The target is Barstar (Barnase inhibitor) from Micromonospora, whose residues carry no prefix here: MSASWVIDLDGDVDRATLGRLRAVLGLSEVGRLGDDWDELFGEVKRTIAGVSTNVGLWRDVDSRGWRLDIDLLAEPDDSDVQDLLAAVRAQVEAAGVQVASIASRR

The starting binder is an antibody Fv, numbered sequentially along each of its heavy (H:) and light (L:) chains: VH: QITLKESGPTLVKPTQTLTLTCTFSGFSLTKSYVLLSWIRQPPGKALEWLASISGSGNKNNNPSLKSRLTVTKDTSKNQVVLTMTNMDPVDTATYYCARGMLMFGRLRGFGVWGQGTLVTVSS VL: DIQMTQSPSSLSTSVGDRVTITCRASQGIYYQLAWYQQKPGKAPKLLIYAANILKSGVASRFSGSGSGTDFTFTISSLQPEDVATYFCQQYKSLPYTFGQGTKLEIK

This is the structural model for those sequences.
Amino acid sequence: MSASWVIDLDGDVDRATLGRLRAVLGLSEVGRLGDDWDELFGEVKRTIAGVSTNVGLWRDVDSRGWRLDIDLLAEPDDSDVQDLLAAVRAQVEAAGVQVASIASRR
Amino acid sequence: QITLKESGPTLVKPTQTLTLTCTFSGFSLTKSYVLLSWIRQPPGKALEWLASISGSGNKNNNPSLKSRLTVTKDTSKNQVVLTMTNMDPVDTATYYCARGMLMFGRLRGFGVWGQGTLVTVSS
Amino acid sequence: DIQMTQSPSSLSTSVGDRVTITCRASQGIYYQLAWYQQKPGKAPKLLIYAANILKSGVASRFSGSGSGTDFTFTISSLQPEDVATYFCQQYKSLPYTFGQGTKLEIK
Repeated sequence: MSASWVIDLDGDVDRATLGRLRAVLGLSEVGRLGDDWDELFGEVKRTIAGVSTNVGLWRDVDSRGWRLDIDLLAEPDDSDVQDLLAAVRAQVEAAGVQVASIASRR
Repeated sequence: QITLKESGPTLVKPTQTLTLTCTFSGFSLTKSYVLLSWIRQPPGKALEWLASISGSGNKNNNPSLKSRLTVTKDTSKNQVVLTMTNMDPVDTATYYCARGMLMFGRLRGFGVWGQGTLVTVSS
Repeated sequence: DIQMTQSPSSLSTSVGDRVTITCRASQGIYYQLAWYQQKPGKAPKLLIYAANILKSGVASRFSGSGSGTDFTFTISSLQPEDVATYFCQQYKSLPYTFGQGTKLEIK
């Protein structure tokens, strides 16, 4: 079982959207949109759908695309991972952001 | 674009102290989630991590070389400096600086590297 | 220190073939493992971190798997530009340590 997932977000993240993402995901206030070189815009250690995780919100320095990095802190079963991913997708969508893709490389 | 460039002497005599400077651009070494490291590669051999300094100022040295290594940063000049004392011919290697990102103190690989500088230690 | 042992040390195969390289850690490192590509005279290039996450901009033919002590790096269909040496690296514990490398060549 992969210990990490990446959720690519569709579209740009403005100040209001960043605020909503931070609120729904419980992310810290790290990074500022006006700082062109900031890459980490929030992080949290929390349990999502019964899975202990580290979650980080990143803006890629090259593509300027937005993504969530999700590190699992324990080895869950496949159904727990699907529940985790569904919960995170729902939170992202509640913030008004579409998910472009979810990747865990086999 | 993020760039890193190593500079310093390319030839050093045994027992001398090596000082290498990594000059970088495209980011500031002030964020706790940014790590700059020195990593060397002897010709034809594996990479060896030497030392790291974070944006928050936390430092770590490879224990096998700990007393020989000093790493410092100058954030106003966008520079990190490695000092390595008592050089020996076995220290002949290409020396790289490399940038990594941390999440909750855990590295996520070294995603940006300098071109490297070959340092030859010879009498 | 955690030793990283790669297998094989060298590999020669054909364009289009599936390539598999393994990396074994002397102690459990969970998923805190990266894979690098290094071409002669060049610095390493990060391909994969956290055992299986492709770095942005890396071709999808590259993949990684494994956790704990046993890790696998795969090129699904070898391309001419993939000729290089490949290294694993653990970052669970200091000192960070690298595998000795696998030199990949085309027949």

All structures and outcomes below are predictions from a structural model, plausible but never measured.

## H:F104→I

Could H:F104→I, in CDR-H3, boost predicted binding to the target? Yes, it likely does, and this variant becomes the current lead. The starting antibody cannot be placed reliably on the target, so there are no earlier contacts to compare. H:I104 rests against E43, V44 and N54 and forms a backbone hydrogen bond with E43. A compact, branched side chain may fit these strands better than an aromatic ring.

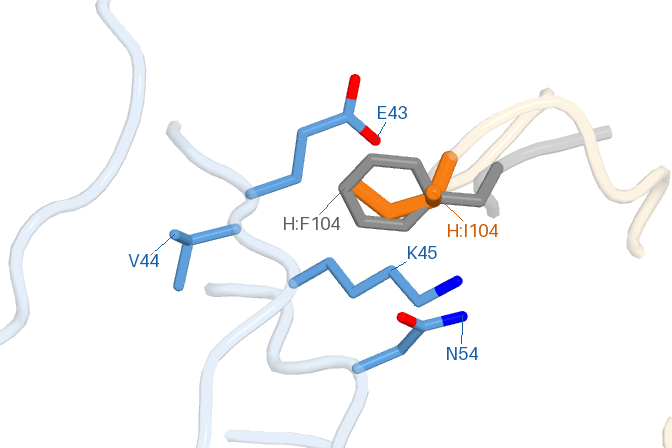
H:F104→I, with the old side chain in gray, the new one in orange, and target residues E43, V44, K45 and N54 in blue. Each close-up shows one of several predicted models, with close polar atoms joined by dashes; the text goes by what most predictions agree on, which may be fewer bonds.

## H:M103→F

Is the H:M103→F variant, altered at the neighboring CDR-H3 position, predicted to be the better binder? No, it is predicted to be far worse, and methionine stays. H:M103 lies across N54, V55, G56 and W58, whereas phenylalanine leaves the antibody without a dependable binding mode. A rigid ring perhaps cannot follow this strand as a flexible chain does.

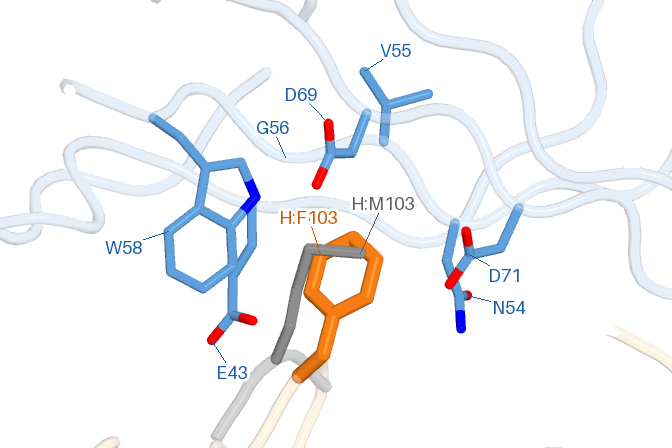
H:M103→F, shown with target residues including N54, V55, G56 and W58.

## H:G26→R

Is H:G26→R, in CDR-H1, expected to increase affinity for the target? Yes, an increase is expected, and the mutation is kept. Glycine only grazes W37, while arginine lies against it, plausibly giving the indole ring more surface to rest on.

Changes elsewhere may also matter. H:Y33 gains a hydrogen bond to the E39 backbone and L:Y31 gains one to E75. However, H:Y33 leaves V30, L:S56 loses its hydrogen bond to D60, and H:R106 approaches the similarly charged K45.

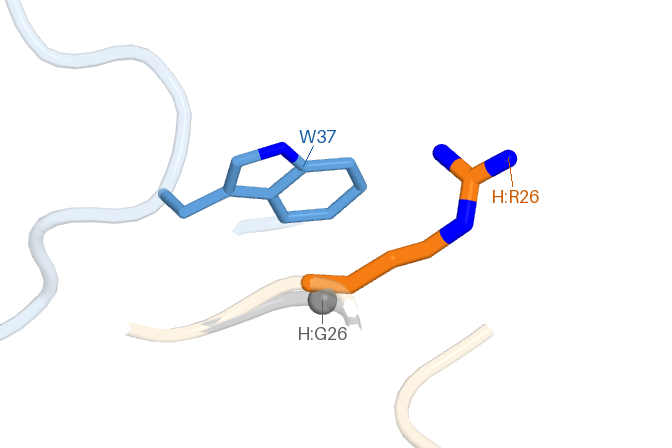
H:G26→R beside target W37, with the old binder laid onto the new pose.

## H:G111→R and L:L54→W

Could H:G111→R in CDR-H3, together with L:L54→W in CDR-L2, strengthen modelled binding? Yes, the pair likely does, and both join the current lead. L:L54 only brushes R106, but the broad tryptophan ring, a good partner for arginine, settles against R105. H:R111 just reaches D60, where glycine has no lasting contact.

H:M103 and H:R108 also gain contact with D69, and two close pairings of positive charges disappear, though L:Y49 loses a hydrogen bond to R105. Neither mutation can be credited alone.

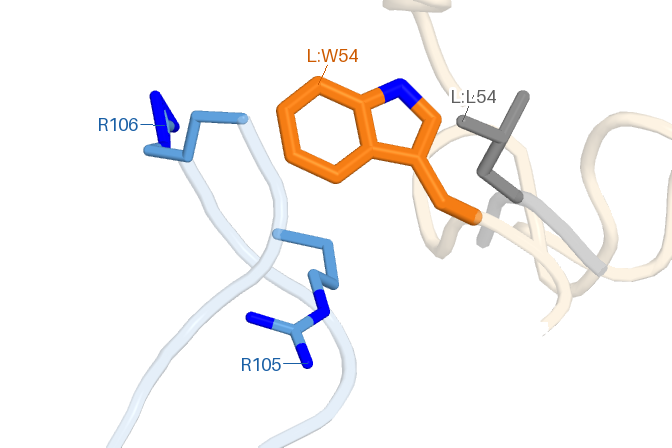
L:L54→W with target residues R105 and R106.

## L:N52→T

Is the CDR-L2 variant L:N52→T predicted to bind better? No, it is predicted to be comparable, and it is not kept. Asparagine skims both ends of the target chain, at M1, S2, A3, R105 and R106. Threonine touches S2, S104, R105 and R106 just as lightly, while H:M103 loses contact with D71. Exchanging small polar residues at such a loose contact seems to matter little.

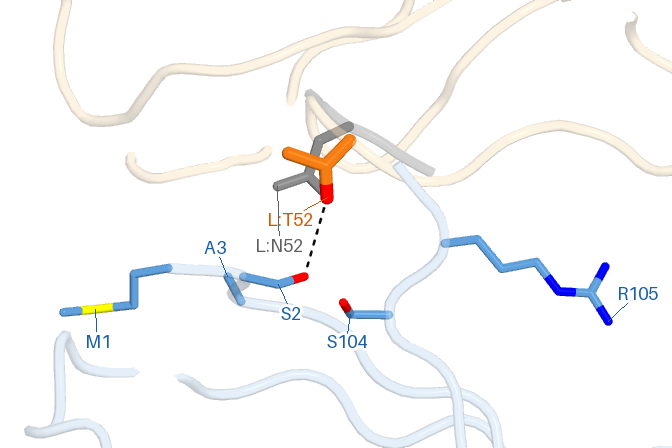
L:N52→T with target residues M1, S2, A3, S104 and R105.

## H:R26→L and H:M101→Q

Are H:R26→L in CDR-H1 and H:M101→Q in CDR-H3 expected to raise affinity? No; little change is expected, and neither is carried forward. Leucine rests on W37 as arginine does. Glutamine keeps methionine's contact with W58 but trades packing against E39 for a hydrogen bond, and H:R108 comes near the positive R67. The new bond may only repay the cost of removing water from a polar group, or the two mutations may offset each other.

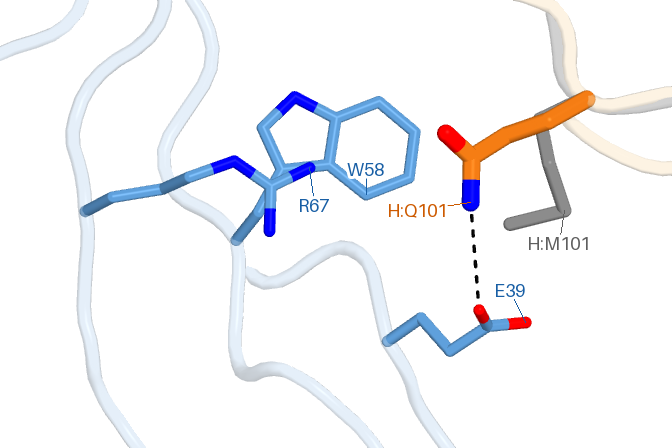
H:M101→Q with target residues E39, W58 and R67.

## L:Y49→H

Could the framework mutation L:Y49→H boost predicted binding? No, binding is expected to stay level, so tyrosine remains. A faint contact with D69 gives way to a hydrogen bond from histidine to R105. The contacts do not show why that bond brings no advantage.

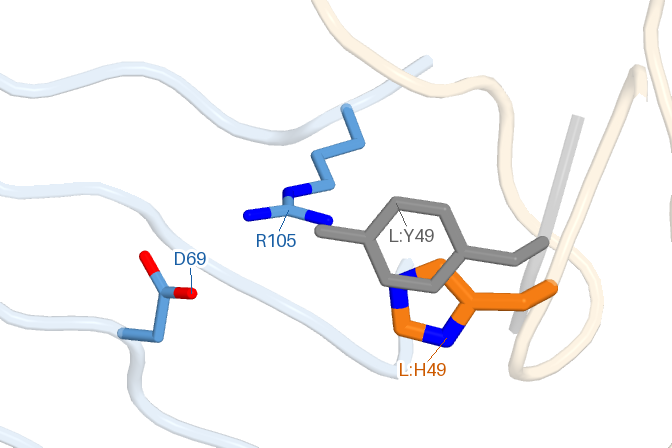
L:Y49→H with target residues D69 and R105.

## H:M101→L

Is the CDR-H3 variant H:M101→L predicted to be the better binder here? Yes, it is predicted to be better, and it becomes the current lead. Leucine sits against E39 and W58 just as methionine does, but is less flexible and may give up less freedom on binding.

The light chain could contribute too: L:Y31 now meets D71, L:I53 meets V6, and L:Y49 hydrogen-bonds to D69. Meanwhile H:M103 loses contact with D71.

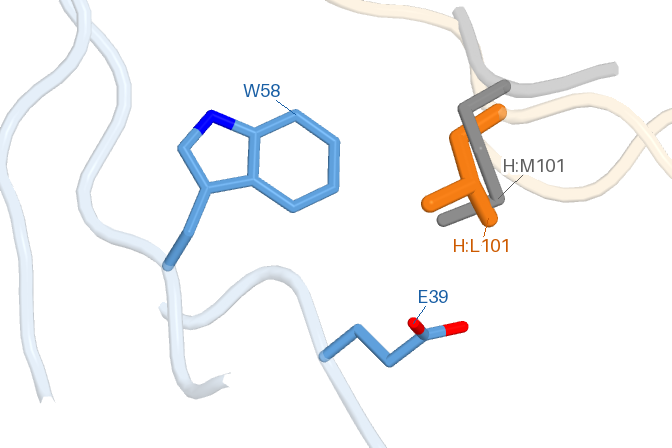
H:M101→L with target residues E39 and W58.

## L:Y31→N

Is L:Y31→N, in CDR-L1, expected to increase affinity? No; it is expected to stay about the same, and the current lead stands. Tyrosine leans on A3 and D71, while the shorter asparagine scarcely reaches S4. Neighboring L:Y30 may compensate, since it now rests on A74 and hydrogen-bonds to the backbones of target L72 and A74.

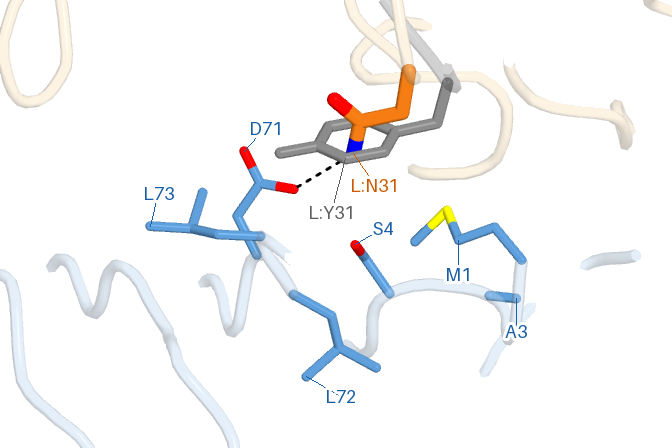
L:Y31→N with target residues including A3, S4, D71 and L72.

## H:Y33→M and H:M103→P

Could H:Y33→M in CDR-H1, combined with H:M103→P in CDR-H3, tighten modelled binding? No, the pair is predicted to reduce it sharply and is dropped. In the current lead, H:Y33 lies against V30 and L40 and hydrogen-bonds to D38 and the E39 backbone, while H:M103 spans N54, V55, G56, W58 and D69. The variant yields no trustworthy complex. Proline removes a long side chain and constrains the loop backbone, which could explain this, but either mutation may contribute.

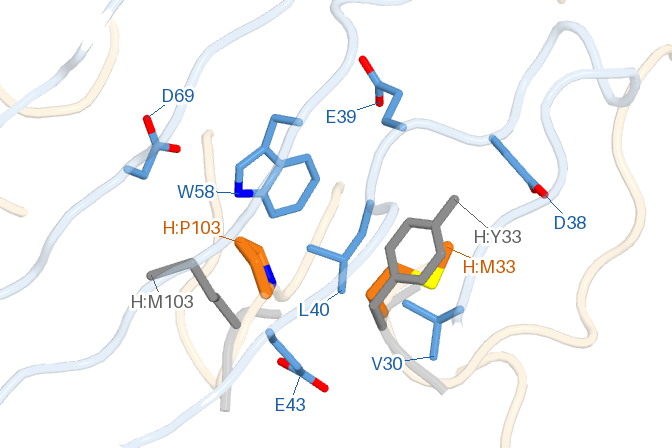
H:Y33→M and H:M103→P with target residues including V30, D38, E39, L40, W58 and D69.

## L:S56→R

Is the CDR-L2 variant L:S56→R predicted to outdo the current lead? No, the two are predicted to be comparable, and serine stays. Serine grazes D60 and S63, whereas arginine presses against D60 and forms a salt bridge with it. That gain may be cancelled by the nearby positive R106 and by the loss of both the L:Y31 contact with D71 and the L:Y49 bond to D69.

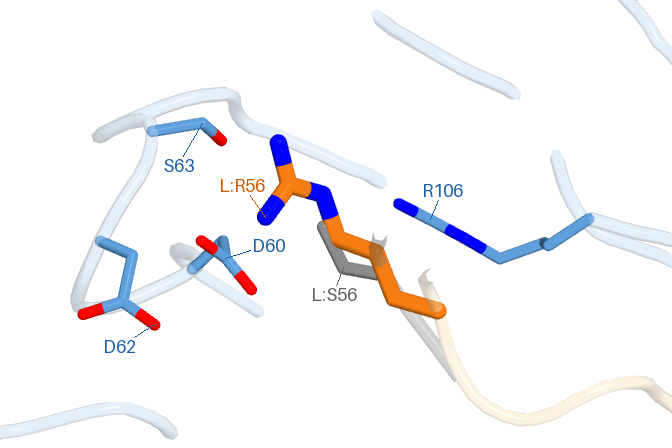
L:S56→R with target residues D60, D62, S63 and R106.

## L:N52→E

Is L:N52→E, in CDR-L2, expected to improve affinity? No; no real change is expected, and the mutation is set aside. In the current lead, asparagine hydrogen-bonds to S2. Glutamate merely brushes S2, S104 and R105, and L:Y49 loses its bond to D69. The added negative charge forms no salt bridge with R105, again suggesting a loosely engaged position.

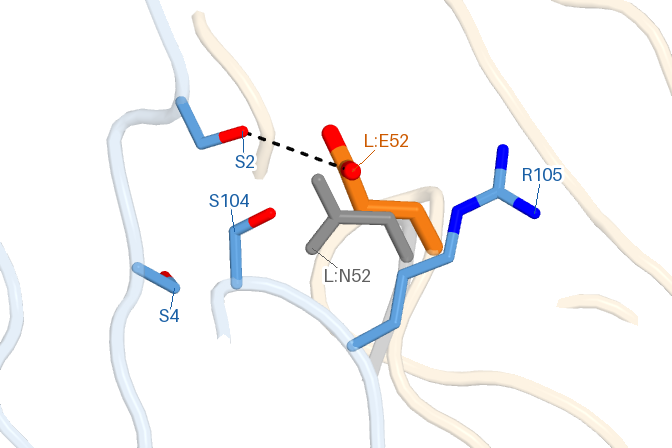
L:N52→E with target residues S2, S4, S104 and R105.

## H:M103→T

Could H:M103→T, in CDR-H3, boost predicted binding? No, it is expected to weaken binding greatly, so methionine is retained. With threonine, no convincing placement on the target emerges. Its short, branched side chain probably cannot cover the surface formed by N54, V55, G56, W58 and D69. Taken with the phenylalanine and proline variants, this suggests a need for both reach and flexibility.

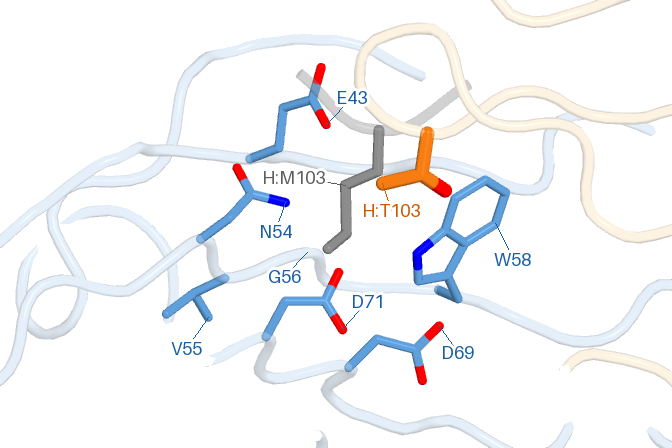
H:M103→T with target residues including N54, V55, G56, W58 and D69.

## H:R26→W

Is the CDR-H1 variant H:R26→W predicted to be the stronger binder? No, it is predicted to be similar, and arginine remains. Despite its size, tryptophan makes only glancing contact with W37, where arginine sits snugly. A new hydrogen bond from H:Y33 to the backbone of target L40 may make up the difference.

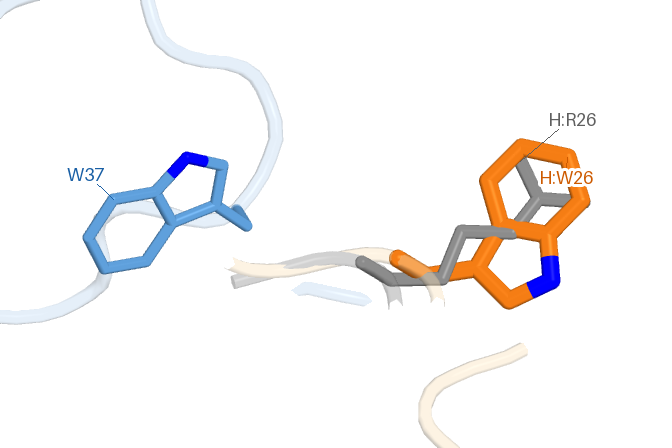
H:R26→W beside target W37.

## H:R99→G

Is H:R99→G, in CDR-H3, expected to increase affinity? No; a decrease is expected, and the current lead is unchanged. Arginine forms a salt bridge with E39, while glycine makes no persistent contact and may loosen the loop. H:R111 takes up a salt bridge with E39 and H:K31 settles against D38, but these apparently fall short of compensating. L:Y49 also loses its bond to D69.

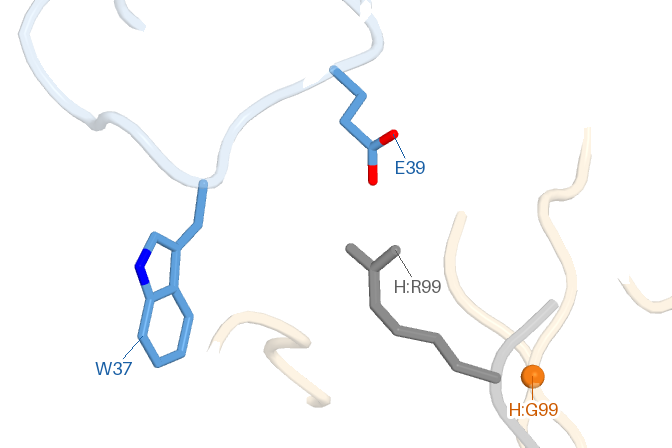
H:R99→G with target residues W37 and E39.

## H:L101→H

Could H:L101→H, in CDR-H3, strengthen modelled binding? No, it is predicted to reduce binding, and leucine stays. Histidine keeps the W58 contact and replaces packing against E39 with a hydrogen bond. H:Y33 gains packing against E39 but loses V30 and its bond to D38, and H:R108 leaves W58. The polar ring may disturb its neighbors, a cost that a new bond from L:Y31 to the M1 backbone does not seem to cover.

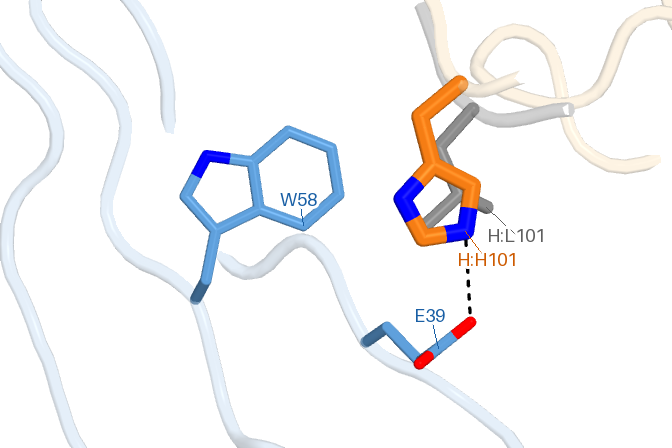
H:L101→H with target residues E39 and W58.

## H:Y33→F

Is the CDR-H1 variant H:Y33→F predicted to be the better binder? No, it is predicted to be comparable, and tyrosine is kept. Removing the hydroxyl costs the hydrogen bonds to D38 and the E39 backbone, and the ring now lies against D38, E39 and L40 rather than V30 and L40. H:K31 gains packing against D38, while L:Y49 loses its bond to D69. The added packing seems able to replace the polar contacts.

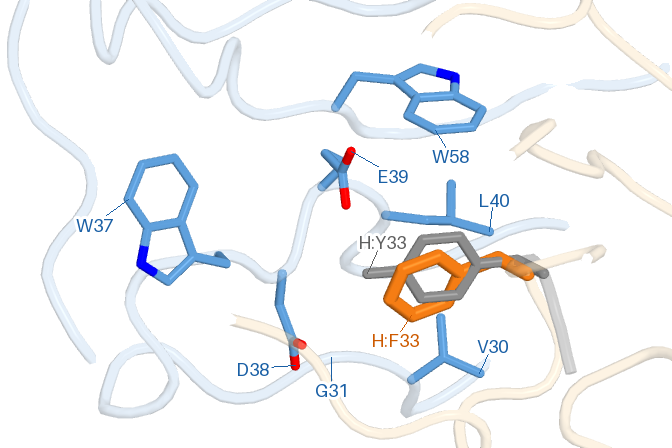
H:Y33→F with target residues including V30, D38, E39 and L40.

## What does this target want from a binder?

The best design overall carries H:G26→R, H:M101→L, H:F104→I, H:G111→R and L:L54→W. It is predicted to bind far better than the start, with a confidently modelled interface.

Its sequence is: VH: QITLKESGPTLVKPTQTLTLTCTFSRFSLTKSYVLLSWIRQPPGKALEWLASISGSGNKNNNPSLKSRLTVTKDTSKNQVVLTMTNMDPVDTATYYCARGLLMIGRLRGFRVWGQGTLVTVSS VL: DIQMTQSPSSLSTSVGDRVTITCRASQGIYYQLAWYQQKPGKAPKLLIYAANIWKSGVASRFSGSGSGTDFTFTISSLQPEDVATYFCQQYKSLPYTFGQGTKLEIK

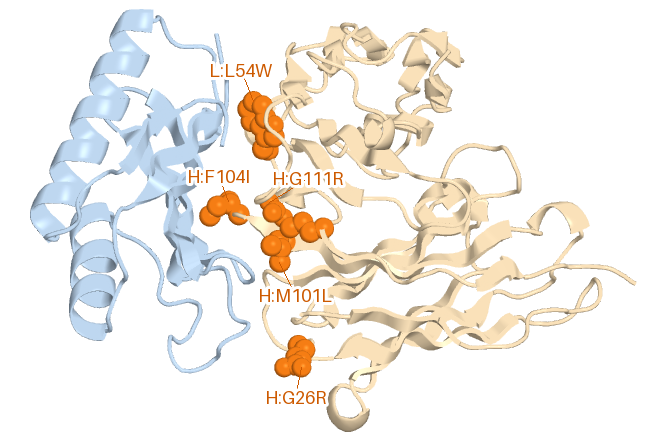
The whole final complex, with the target in pale blue, the binder in pale orange, and side chains that differ from the start as orange spheres.

The predictions favor a CDR-H3 that lays nonpolar, nonaromatic side chains across the target's strands: leucine at H:101 against W58 and nearby E39, flexible methionine at H:103 along N54 to G56 and W58, and isoleucine at H:104 against E43, V44 and N54. Around them, positive residues meet acidic ones, with H:R99 pairing with E39, H:R108 with D69 and D71, and H:K31 with D35 and D38. Of these three, only H:R99 is tested by mutation.

Farther out, the predictions favor a side chain at H:26 that reaches W37, with no evident need for charge, and accept either tyrosine or phenylalanine at H:33. L:W54 lies against R105 and R106, though its predicted benefit is seen only together with H:R111. The substitutions tried at L:31, L:49, L:52 and L:56 change little.

The predictions argue against replacing H:M103, removing the H:R99 side chain, or placing histidine at H:101 or phenylalanine at H:104. They favor preserving this central fit over adding a lone hydrogen bond or salt bridge, which repeatedly brings no predicted gain.